The target is an SCP2 sterol-binding domain-containing protein from Actinomycetota.

Target sequence: MAVKFLSPEWLSEVTTALENHQGFQDAAREMELAIQFNVLDSPLGDTGYHLMITPQAITIALGIREDLDMTISQSYETAAAIMKGSLNVQSAFITGKIKVSGNLAKLMVHRNGIEQWLAAVSDIDVEY

Starting binder sequence: MSEEEEAVEFLIKILEEMIEYLEKILERLEKGEMTEEEIEELAEQAEGFEDFVKLVASYGEEVEDNEELRKLVKIAFKLIEKAKKKLQ

Predicted starting complex, target first:
């Protein structure tokens, strides 16, 4: 059964997907990165989630925090399209649909881990 | 190739594509071919692009110095400023 995007059920499915994705787990052993994903104009209003990765722990939680390494901001429509695979992340960025702020050096060092994160969550059955 | 060199190569590609996008948008803006909605979107995009290019500039200064990256950063800033002035 599909889980609603940005719901507690979606968060549970993402946690399971990350735990079971070998590529992400391998990348995470060498990561230390905390990212806030802001999602604007969702059915629930302006919302988001954050992903915190260290070699010891992988944590994902709903909500908005401003004290992390990076913030990535996008509309709900953009976030959904990226998750469905109908919009390429690089193209979204080039056309201004994704805004990035914070510690770019940490993001660049860990860019493969972020790609593995997207791959890991791509198979979740999500209702948008 | 080192992780830093790979990151610089990636950032160069992103800036090249952003510059091409900005050049096309500015050409449309100068010809009066943009709707009011598209112009409002460009104002928001320009702010985001400027923030990103500042991050790339800092990366080039603090992590991996690269002549091509520096040149693209300057070009991107000029295009962004040109867009912002036309939107005023």
């Amino acid at each position: 059964m599909a889980v609603k995007f940005l719901s507690p059920e979606w968060l549970s499915e993402v946690t399971t997907a990350l735990e079971n994705h070998q590529g992400f787990q391998d990348a995470a052993r060498e990561m230390e990165l905390a990212i806030q994903f802001n999602v604007l104009d969702s059915p629930l209003g302006d919302t988001g989630y954050h992903l915190m990765i260290t070699p010891q722990a992988i944590t994902i939680a709903l909500g908005i925090r401003e004290d992390l390494d990076m913030t990535i901001s996008q509309s709900y429509e953009t976030a959904a399209a990226i998750m469905k695979g109908s919009l390429n992340v690089q193209s979204a960025f080039i056309t201004g649909k994704i805004k990035v702020s914070g510690n770019l050096a940490k993001l660049m060092v860990h860019r493969n881990g972020i790609e593995q994160w997207l791959a890991a969550v791509s198979d979740i059955d999500v209702e948008y | 190739m080192s992780e830093e060199e790979e990151a610089v190569e990636f950032l160069i590609k992103i800036l090249e594509e952003m510059i091409e996008y900005l050049e096309k948008i500015l050409e449309r803006l100068e010809k009066g071919e943009m709707t009011e909605e598209e112009i409002e979107e460009l104002a928001e995009q320009a702010e985001g692009f400027e923030d990103f290019v500042k991050l790339v500039a800092s990366y080039g200064e603090e992590v991996e110095d690269n002549e091509e990256l520096r040149k693209l950063v300057k070009i991107a800033f000029k295009l962004i400023e040109k867009a912002k002035k036309k939107l005023q």

All structures and outcomes here are computed predictions, not assay measurements.

In round 1, were the binder to take on I14W and Y59L, the predicted result would be a large loss of binding. In the parent sequence, the best design so far, Ile14 on the first helix rests against target Gln90 and Phe93, while Tyr59 on the second covers target Leu104, Ala105 and Met108. The variant has no reliable placement on the target and is dropped. Tryptophan may crowd one patch, or leucine may underfill the other.

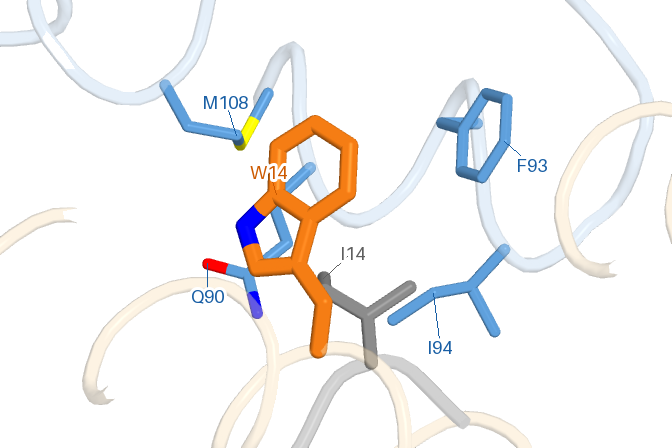
I14W beside target Gln90, Phe93, Ile94 and Met108, with the old side chain gray, the new one orange and target residues blue. Here and below, any dashes link polar atoms that lie close in one sampled model; the discussion ignores those that don't recur across predictions.

Under A7K, I14V, E44S and Y59F in round 2, predicted affinity for the target goes down sharply. Binder Ala7 normally sits against target Met108 and Glu44 only grazes target Lys99, while Ile14 and Tyr59 both shrink at nonpolar contacts. Lysine at position 7 might also be repelled by target Arg111. With no dependable complex to inspect, the cause stays open, and the parent sequence is kept.

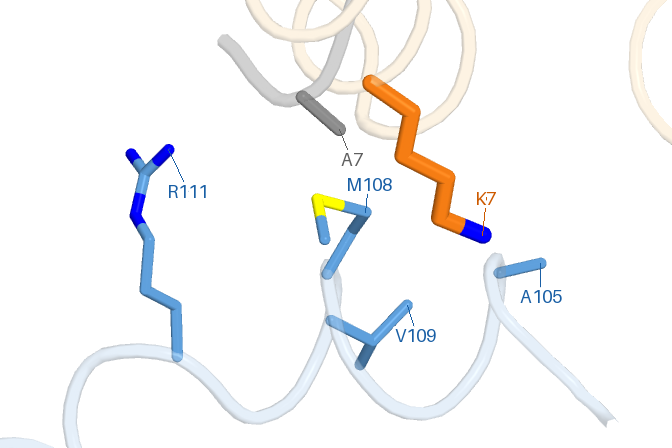
A7K near target Ala105, Met108, Val109 and Arg111.

When I14W, M18L, Y21T and Y59L are modeled in round 3, the complex is strongly destabilized. The round 1 pair is now joined by edits to binder Met18, which lies on target Phe93, and Tyr21, which lies on target Thr95. These smaller side chains do not rescue the pair, and the binder again finds no convincing position. All are discarded.

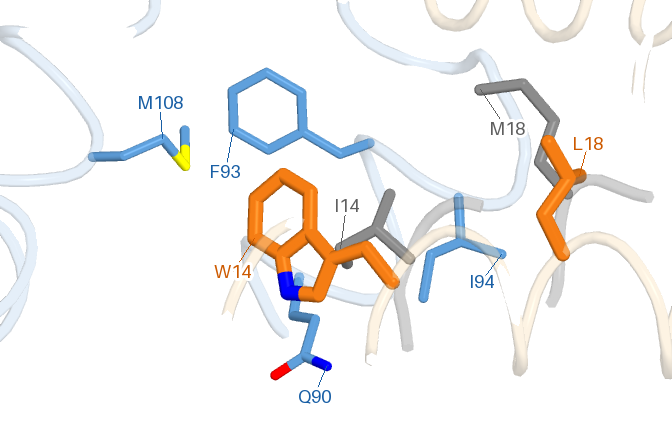
I14W and M18L with target Gln90, Phe93, Ile94 and Met108.

In round 4, were the binder to take on E3K and E44Y, the expected result would be an improvement in binding. Binder Glu3 only brushes target Arg111, and Lys3 makes no lasting contact. Tyr44 turns a marginal touch on target Lys99 into real packing, and binder Gln45 gains contact with target Thr95. An aromatic ring can lie along the carbon stretch of a lysine, which makes Tyr44 the likelier contributor, though it is not tested alone. Both edits enter the parent sequence.

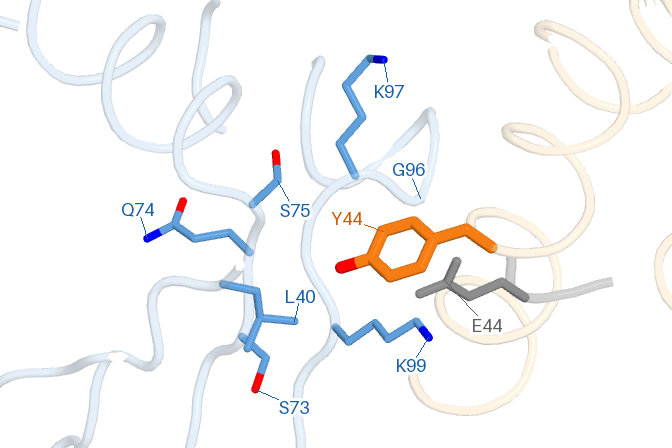
E44Y among target residues including Gly96, Lys97 and Lys99.

Under E17L in round 5, predicted affinity holds steady. Binder Glu17 and its leucine replacement both lean on target Ile94. The carbon portion of glutamate apparently serves that contact well enough, so a fully nonpolar side chain adds little. The parent sequence retains Glu17.

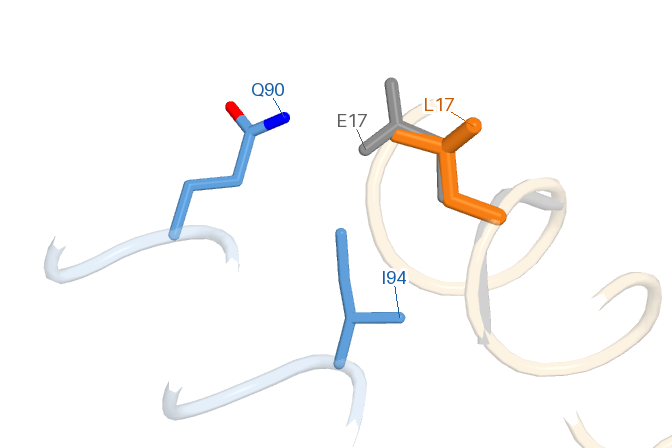
E17L next to target Gln90 and Ile94.

When E41Q is modeled in round 6, the complex is destabilized. Binder Glu41, on the second helix, forms a salt bridge with Lys97 in a target loop, whereas Gln41 holds no steady contact. Glutamine has nearly the same shape but no charge, so this lone edit suggests that the charge pairing matters. Glu41 stays.

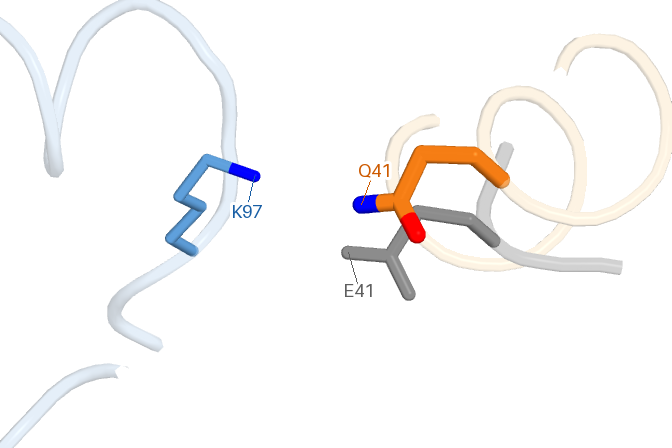
E41Q and target Lys97.

In round 7, were the binder to take on E17I and D51E, the computed result would be a loss of binding. Ile17 keeps the contact with target Ile94. Binder Asp51 lightly touches target Lys99 and Val100, but the longer Glu51 does not engage them, and the salt bridge from binder Glu47 to Lys99 disappears. Since leucine is tolerated at position 17, the disturbance around Lys99 is the more plausible cause, although isoleucine also suits a helix less well. Neither edit is kept.

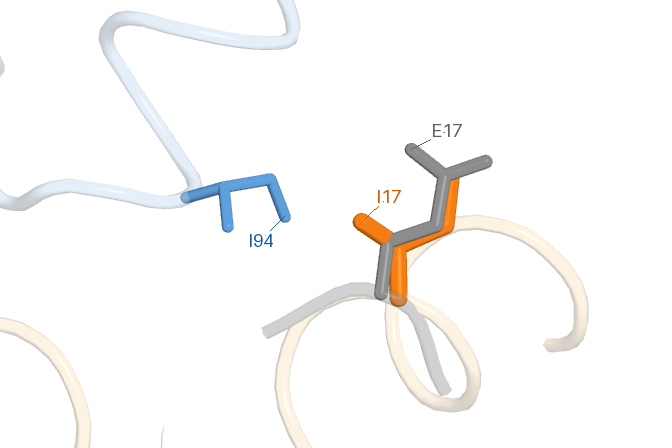
E17I against target Ile94.

Under F49T and V56W in round 8, predicted affinity goes down steeply. Binder Phe49 spreads over target Ile94, Thr95 and Gly96, where a helix gives way to the loop, and Val56 just reaches target Leu104. Threonine may be too short for the first site, or tryptophan too large for the second. The variant yields no trustworthy arrangement that could settle this and is set aside.

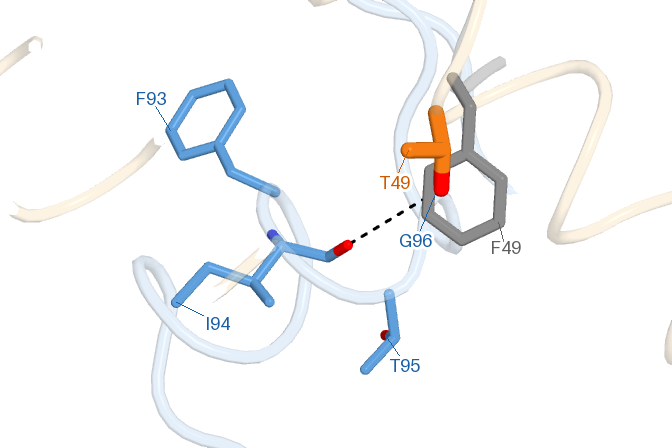
F49T with target Phe93, Ile94, Thr95 and Gly96.

When E6S and G48K are modeled in round 9, the complex is severely destabilized. In the parent sequence, Glu6 has slight contact with target Arg111, and Gly48 with target Gly96 and Lys99. The edits remove a negative charge near an arginine and put a long, positive side chain near a lysine, so electrostatics may work against both. No clear binding position emerges, and the pair is rejected.

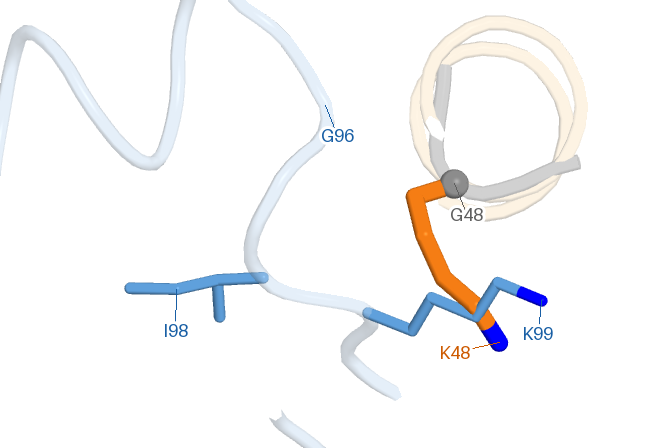
G48K, with the variant laid onto the earlier design's pose, beside target Gly96, Ile98 and Lys99.

In round 10, were the binder to take on Y21I, E41Q, L55F and V56M, the predicted result would be a large loss of binding. The binder gives up the Tyr21 ring on target Thr95 and the Glu41 bridge to target Lys97. It also adds bulk at Leu55, which contacts target Val100, Ser101 and Leu104, and at neighboring Val56. E41Q is already unfavorable alone, but without a credible complex the share of the others is unknown. The parent sequence stands.

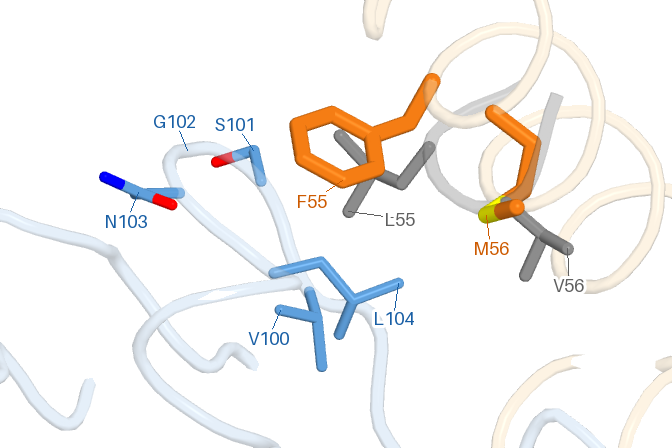
L55F and V56M facing the target stretch from Val100 to Leu104.

Under G48N in round 11, predicted affinity goes up. Where glycine hardly meets the target, binder Asn48 hydrogen-bonds to the backbone of target Gly96 and nestles against Gly96, Ile98 and Lys99. Binder Asp51 takes over from Glu47 as the salt-bridge partner of Lys99, while Tyr44 loses its packing on Lys99 and Gln45 its packing on target Thr95. A short, neutral amide seems well matched to the loop's exposed backbone, enough to outweigh those losses. G48N joins the parent sequence.

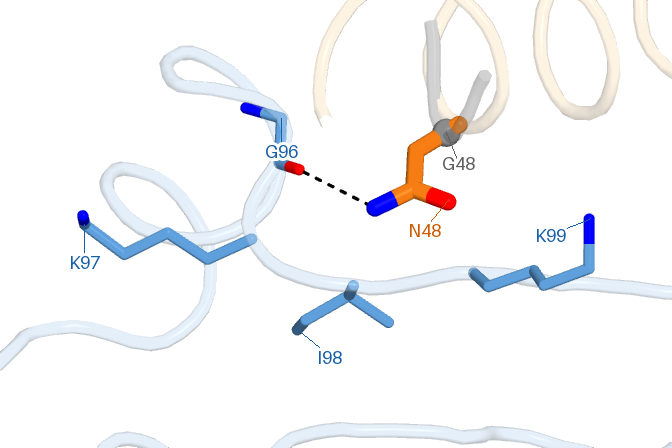
G48N at target Gly96, Lys97, Ile98 and Lys99.

When D51T is modeled in round 12, the complex is strongly destabilized. The bridge from binder Asp51 to target Lys99 gives way to a faint touch of Thr51 on target Val100. Binder Asn48 and Gln45 also lose their hydrogen bonds to the target backbone, and Tyr21 leaves target Thr95. New contacts from binder Lys3 to target Glu30, and from binder Ile14 and Met18 to target Phe93, do not compensate. In this parent sequence, which is kept, Asp51 seems to help hold the binder against the loop.

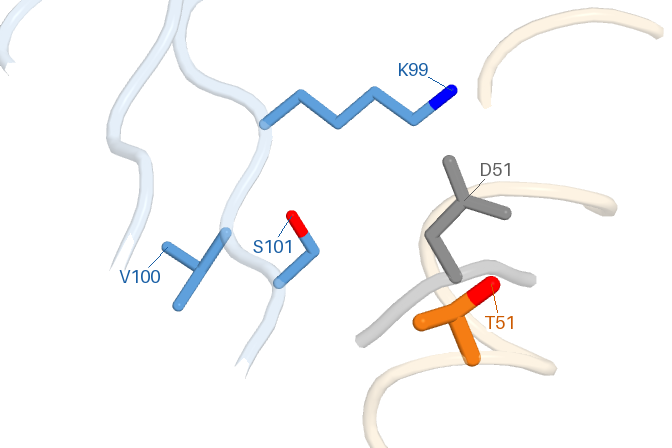
D51T near target Lys99, Val100 and Ser101.

In round 13, were the binder to take on F49Q and L55G, the expected result would be an improvement in binding. Binder Gln49 still lies over target Thr95 and Gly96 and adds a hydrogen bond to the backbone of Ile94. Gly55 abandons most of the leucine's packing and merely skims target Leu104. Binder Met18 and Tyr21 gain contact with Ile94, while Leu11 parts from Leu104, Phe52 parts from target Val100 and Gln45 loses its backbone hydrogen bond.

The glutamine may satisfy a free carbonyl at the end of the target helix, and glycine may let the binder settle differently, but their effects are not separated. Both are carried forward.

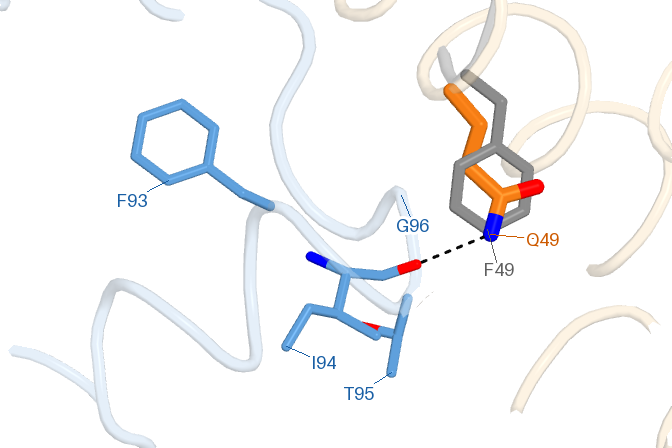
F49Q beside target Phe93, Ile94, Thr95 and Gly96.

Under D51T in round 14, predicted affinity holds steady. Binder position 51 again loses its salt bridge to target Lys99, but this time threonine packs against that lysine and the surrounding contacts survive. The background now contains Gln49 and Gly55, which apparently make the bridge dispensable, so an edit's cost can depend on its neighbors. With no gain, the parent sequence retains Asp51.

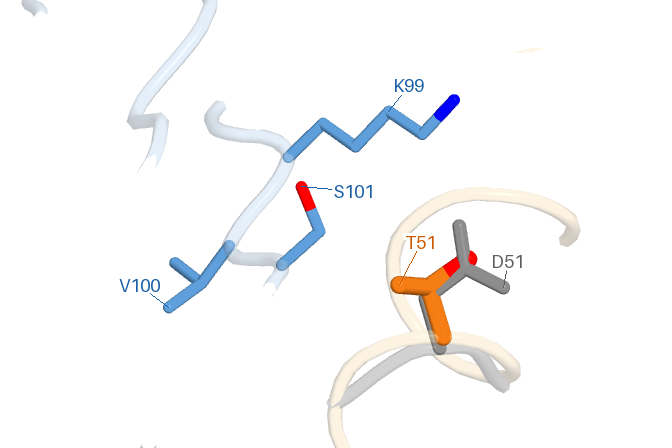
D51T with target Lys99, Val100 and Ser101.

When A7R and E17R are modeled in round 15, the stability of the complex is essentially unaffected. Binder Arg7 keeps the alanine's contact with target Met108 and extends to Val109, while Arg17 still rests on target Ile94. Binder Tyr59 picks up target Leu104, and Tyr21 loses Ile94. Both edited sites seem able to accommodate a long, charged side chain without profiting from it, and the edits are not adopted.

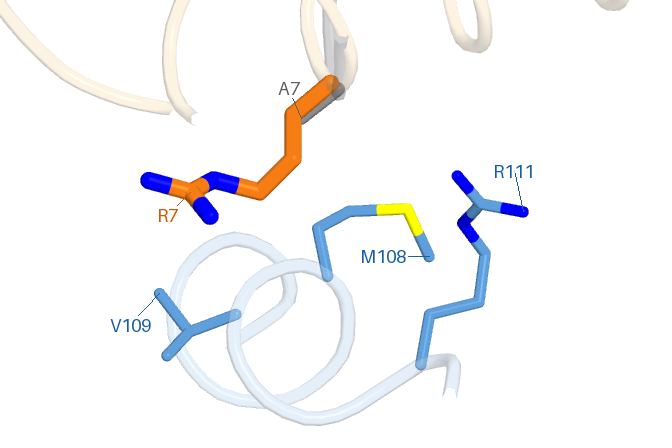
A7R near target Met108, Val109 and Arg111.

In round 16, were the binder to take on F10M, L11V, Y21H and Y59I, the computed result would be a loss of binding. Binder Phe10 spans target Gln90, Met108 and Arg111, but Met10 reaches only Arg111. Val11 stays on Met108, while Ile59 keeps target Ala105 and loses Met108. His21 holds target Thr95 but not Ile94, which binder Ile14 also leaves. The smaller side chains together cover less of the target, a likely reason for the decline. The parent sequence is unchanged.

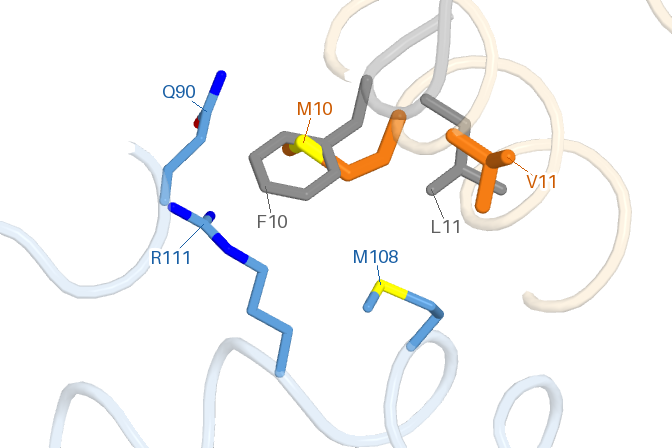
F10M and L11V facing target Gln90, Met108 and Arg111.

Under F10Y, Q45E, D51T and Y59F in round 17, predicted affinity goes up. Binder Tyr10 preserves the ring's contacts with target Gln90, Met108 and Arg111. Glu45 still touches target Gly96 and adds both packing and a salt bridge with Lys97, to which binder Glu41 also regains its bridge. Thr51 gives up the bridge to target Lys99, and Phe59 contacts target Ala105 but no longer Met108. The added negative charge around Lys97 is the most evident explanation, though no variant isolates it. The whole set enters the parent sequence.

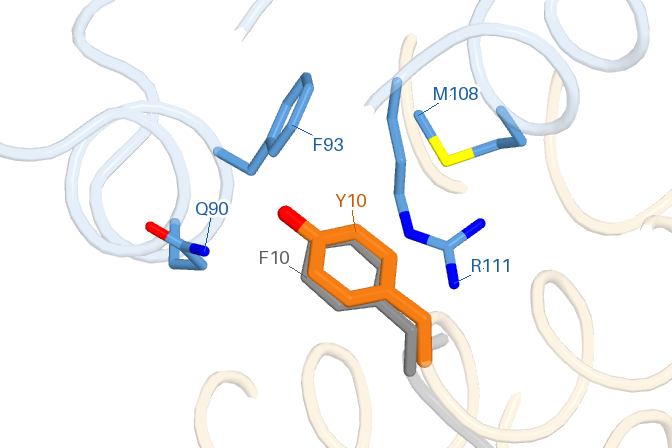
F10Y with target Gln90, Phe93, Met108 and Arg111.

When E6M and L11T are modeled in round 18, the complex is heavily destabilized. In the parent sequence, Glu6 has a backbone hydrogen bond with target Arg111, and Leu11 presses on target Met108. Methionine removes an acid from beside the arginine, and threonine puts a small polar group at a greasy contact. Either could be responsible, as the variant cannot be placed with any certainty. Both are dropped.

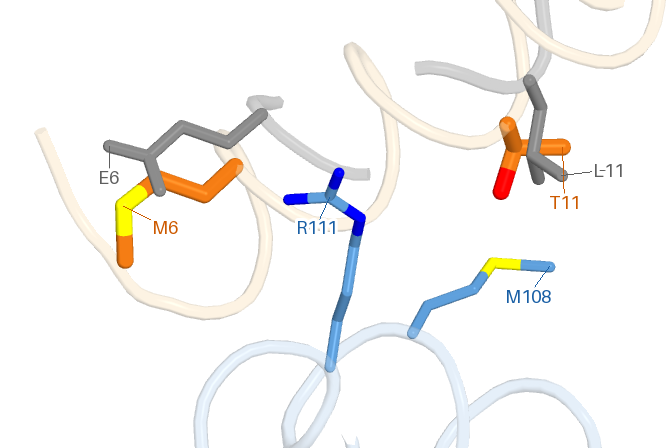
L11T and E6M near target Met108 and Arg111.

In round 19, were the binder to take on A7Q, Y10S, E45S and T51W, the predicted result would be a large loss of binding. The binder shifts, and Trp51, unlike the lightly touching threonine, makes broad contact with target Met70, Phe93, Val100, Ser101, Gly102 and Leu104, including a hydrogen bond to the Gly102 backbone. However, binder Gln7 and Ser10 scarcely reach target Met108, and Ser45 trades the Lys97 bridge for contacts with target Ile94 and Thr95. Binder Ile14 leaves target Gln90 and Ile94, and Asn48 loses its hydrogen bond to target Gly96. The new contacts apparently cannot replace those lost along both helices, so the variant is discarded.

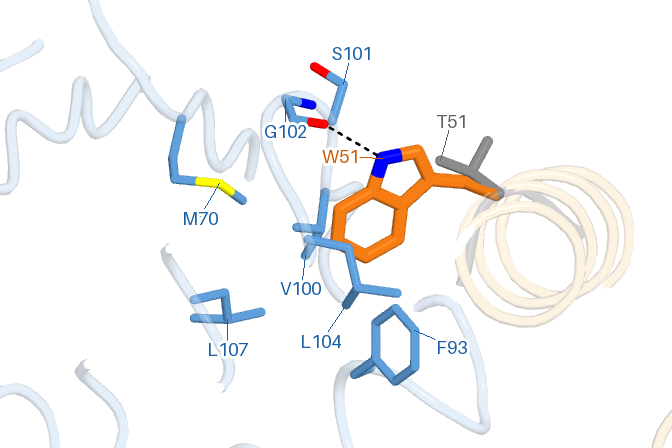
T51W, with the old binder laid onto the new pose, among target residues including Met70, Phe93, Val100, Gly102 and Leu104.

The best design overall comes from round 17 and carries E3K, F10Y, E44Y, Q45E, G48N, F49Q, D51T, L55G and Y59F. It is predicted to bind far better than the starting design, with a confidently modeled interface.

Final binder sequence: MSKEEEAVEYLIKILEEMIEYLEKILERLEKGEMTEEEIEELAYEAENQETFVKGVASFGEEVEDNEELRKLVKIAFKLIEKAKKKLQ

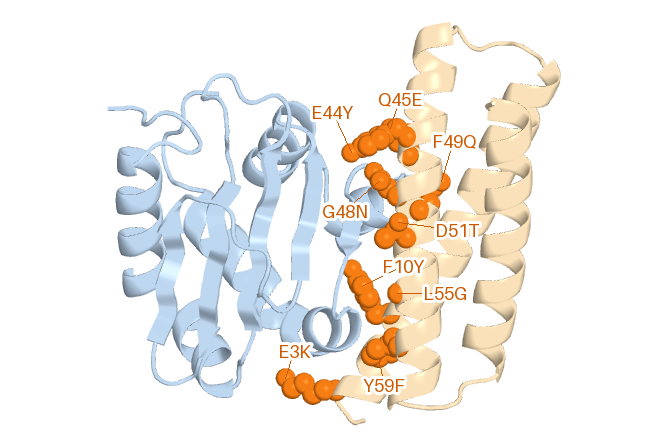
The whole final complex, with the target pale blue, the binder pale orange and side chains that differ from the start shown as orange spheres.

For this target, the predictions favor polar side chains along the loop and nonpolar cover on the helices to either side. At the loop, they favor acids at binder positions 41 and 45 to pair with target Lys97, and neutral amides at 48 and 49 to hydrogen-bond with the backbone of target Gly96 and Ile94. Glu41 and Asn48 have the firmest support, because each is tested by a lone edit.

On the helices, the favored binder has an aromatic ring at position 10 spanning target Gln90, Met108 and Arg111, with Leu11 on Met108 and Glu6 beside Arg111. Binder Ile14, Met18 and Tyr21 cover target Ile94, while Phe52, Val56 and Phe59 cover target Phe93, Leu104 and Ala105. Binder position 17 tolerates quite different side chains, and position 51 can do without its acid once Gln49 and Gly55 are present.

The predictions argue against neutralizing binder Glu41. More tentatively, since these edits only appear in groups, they disfavor shrinking binder positions 10, 11 and 21, placing lysine at 48, and introducing tryptophan at 14, 51 or 56.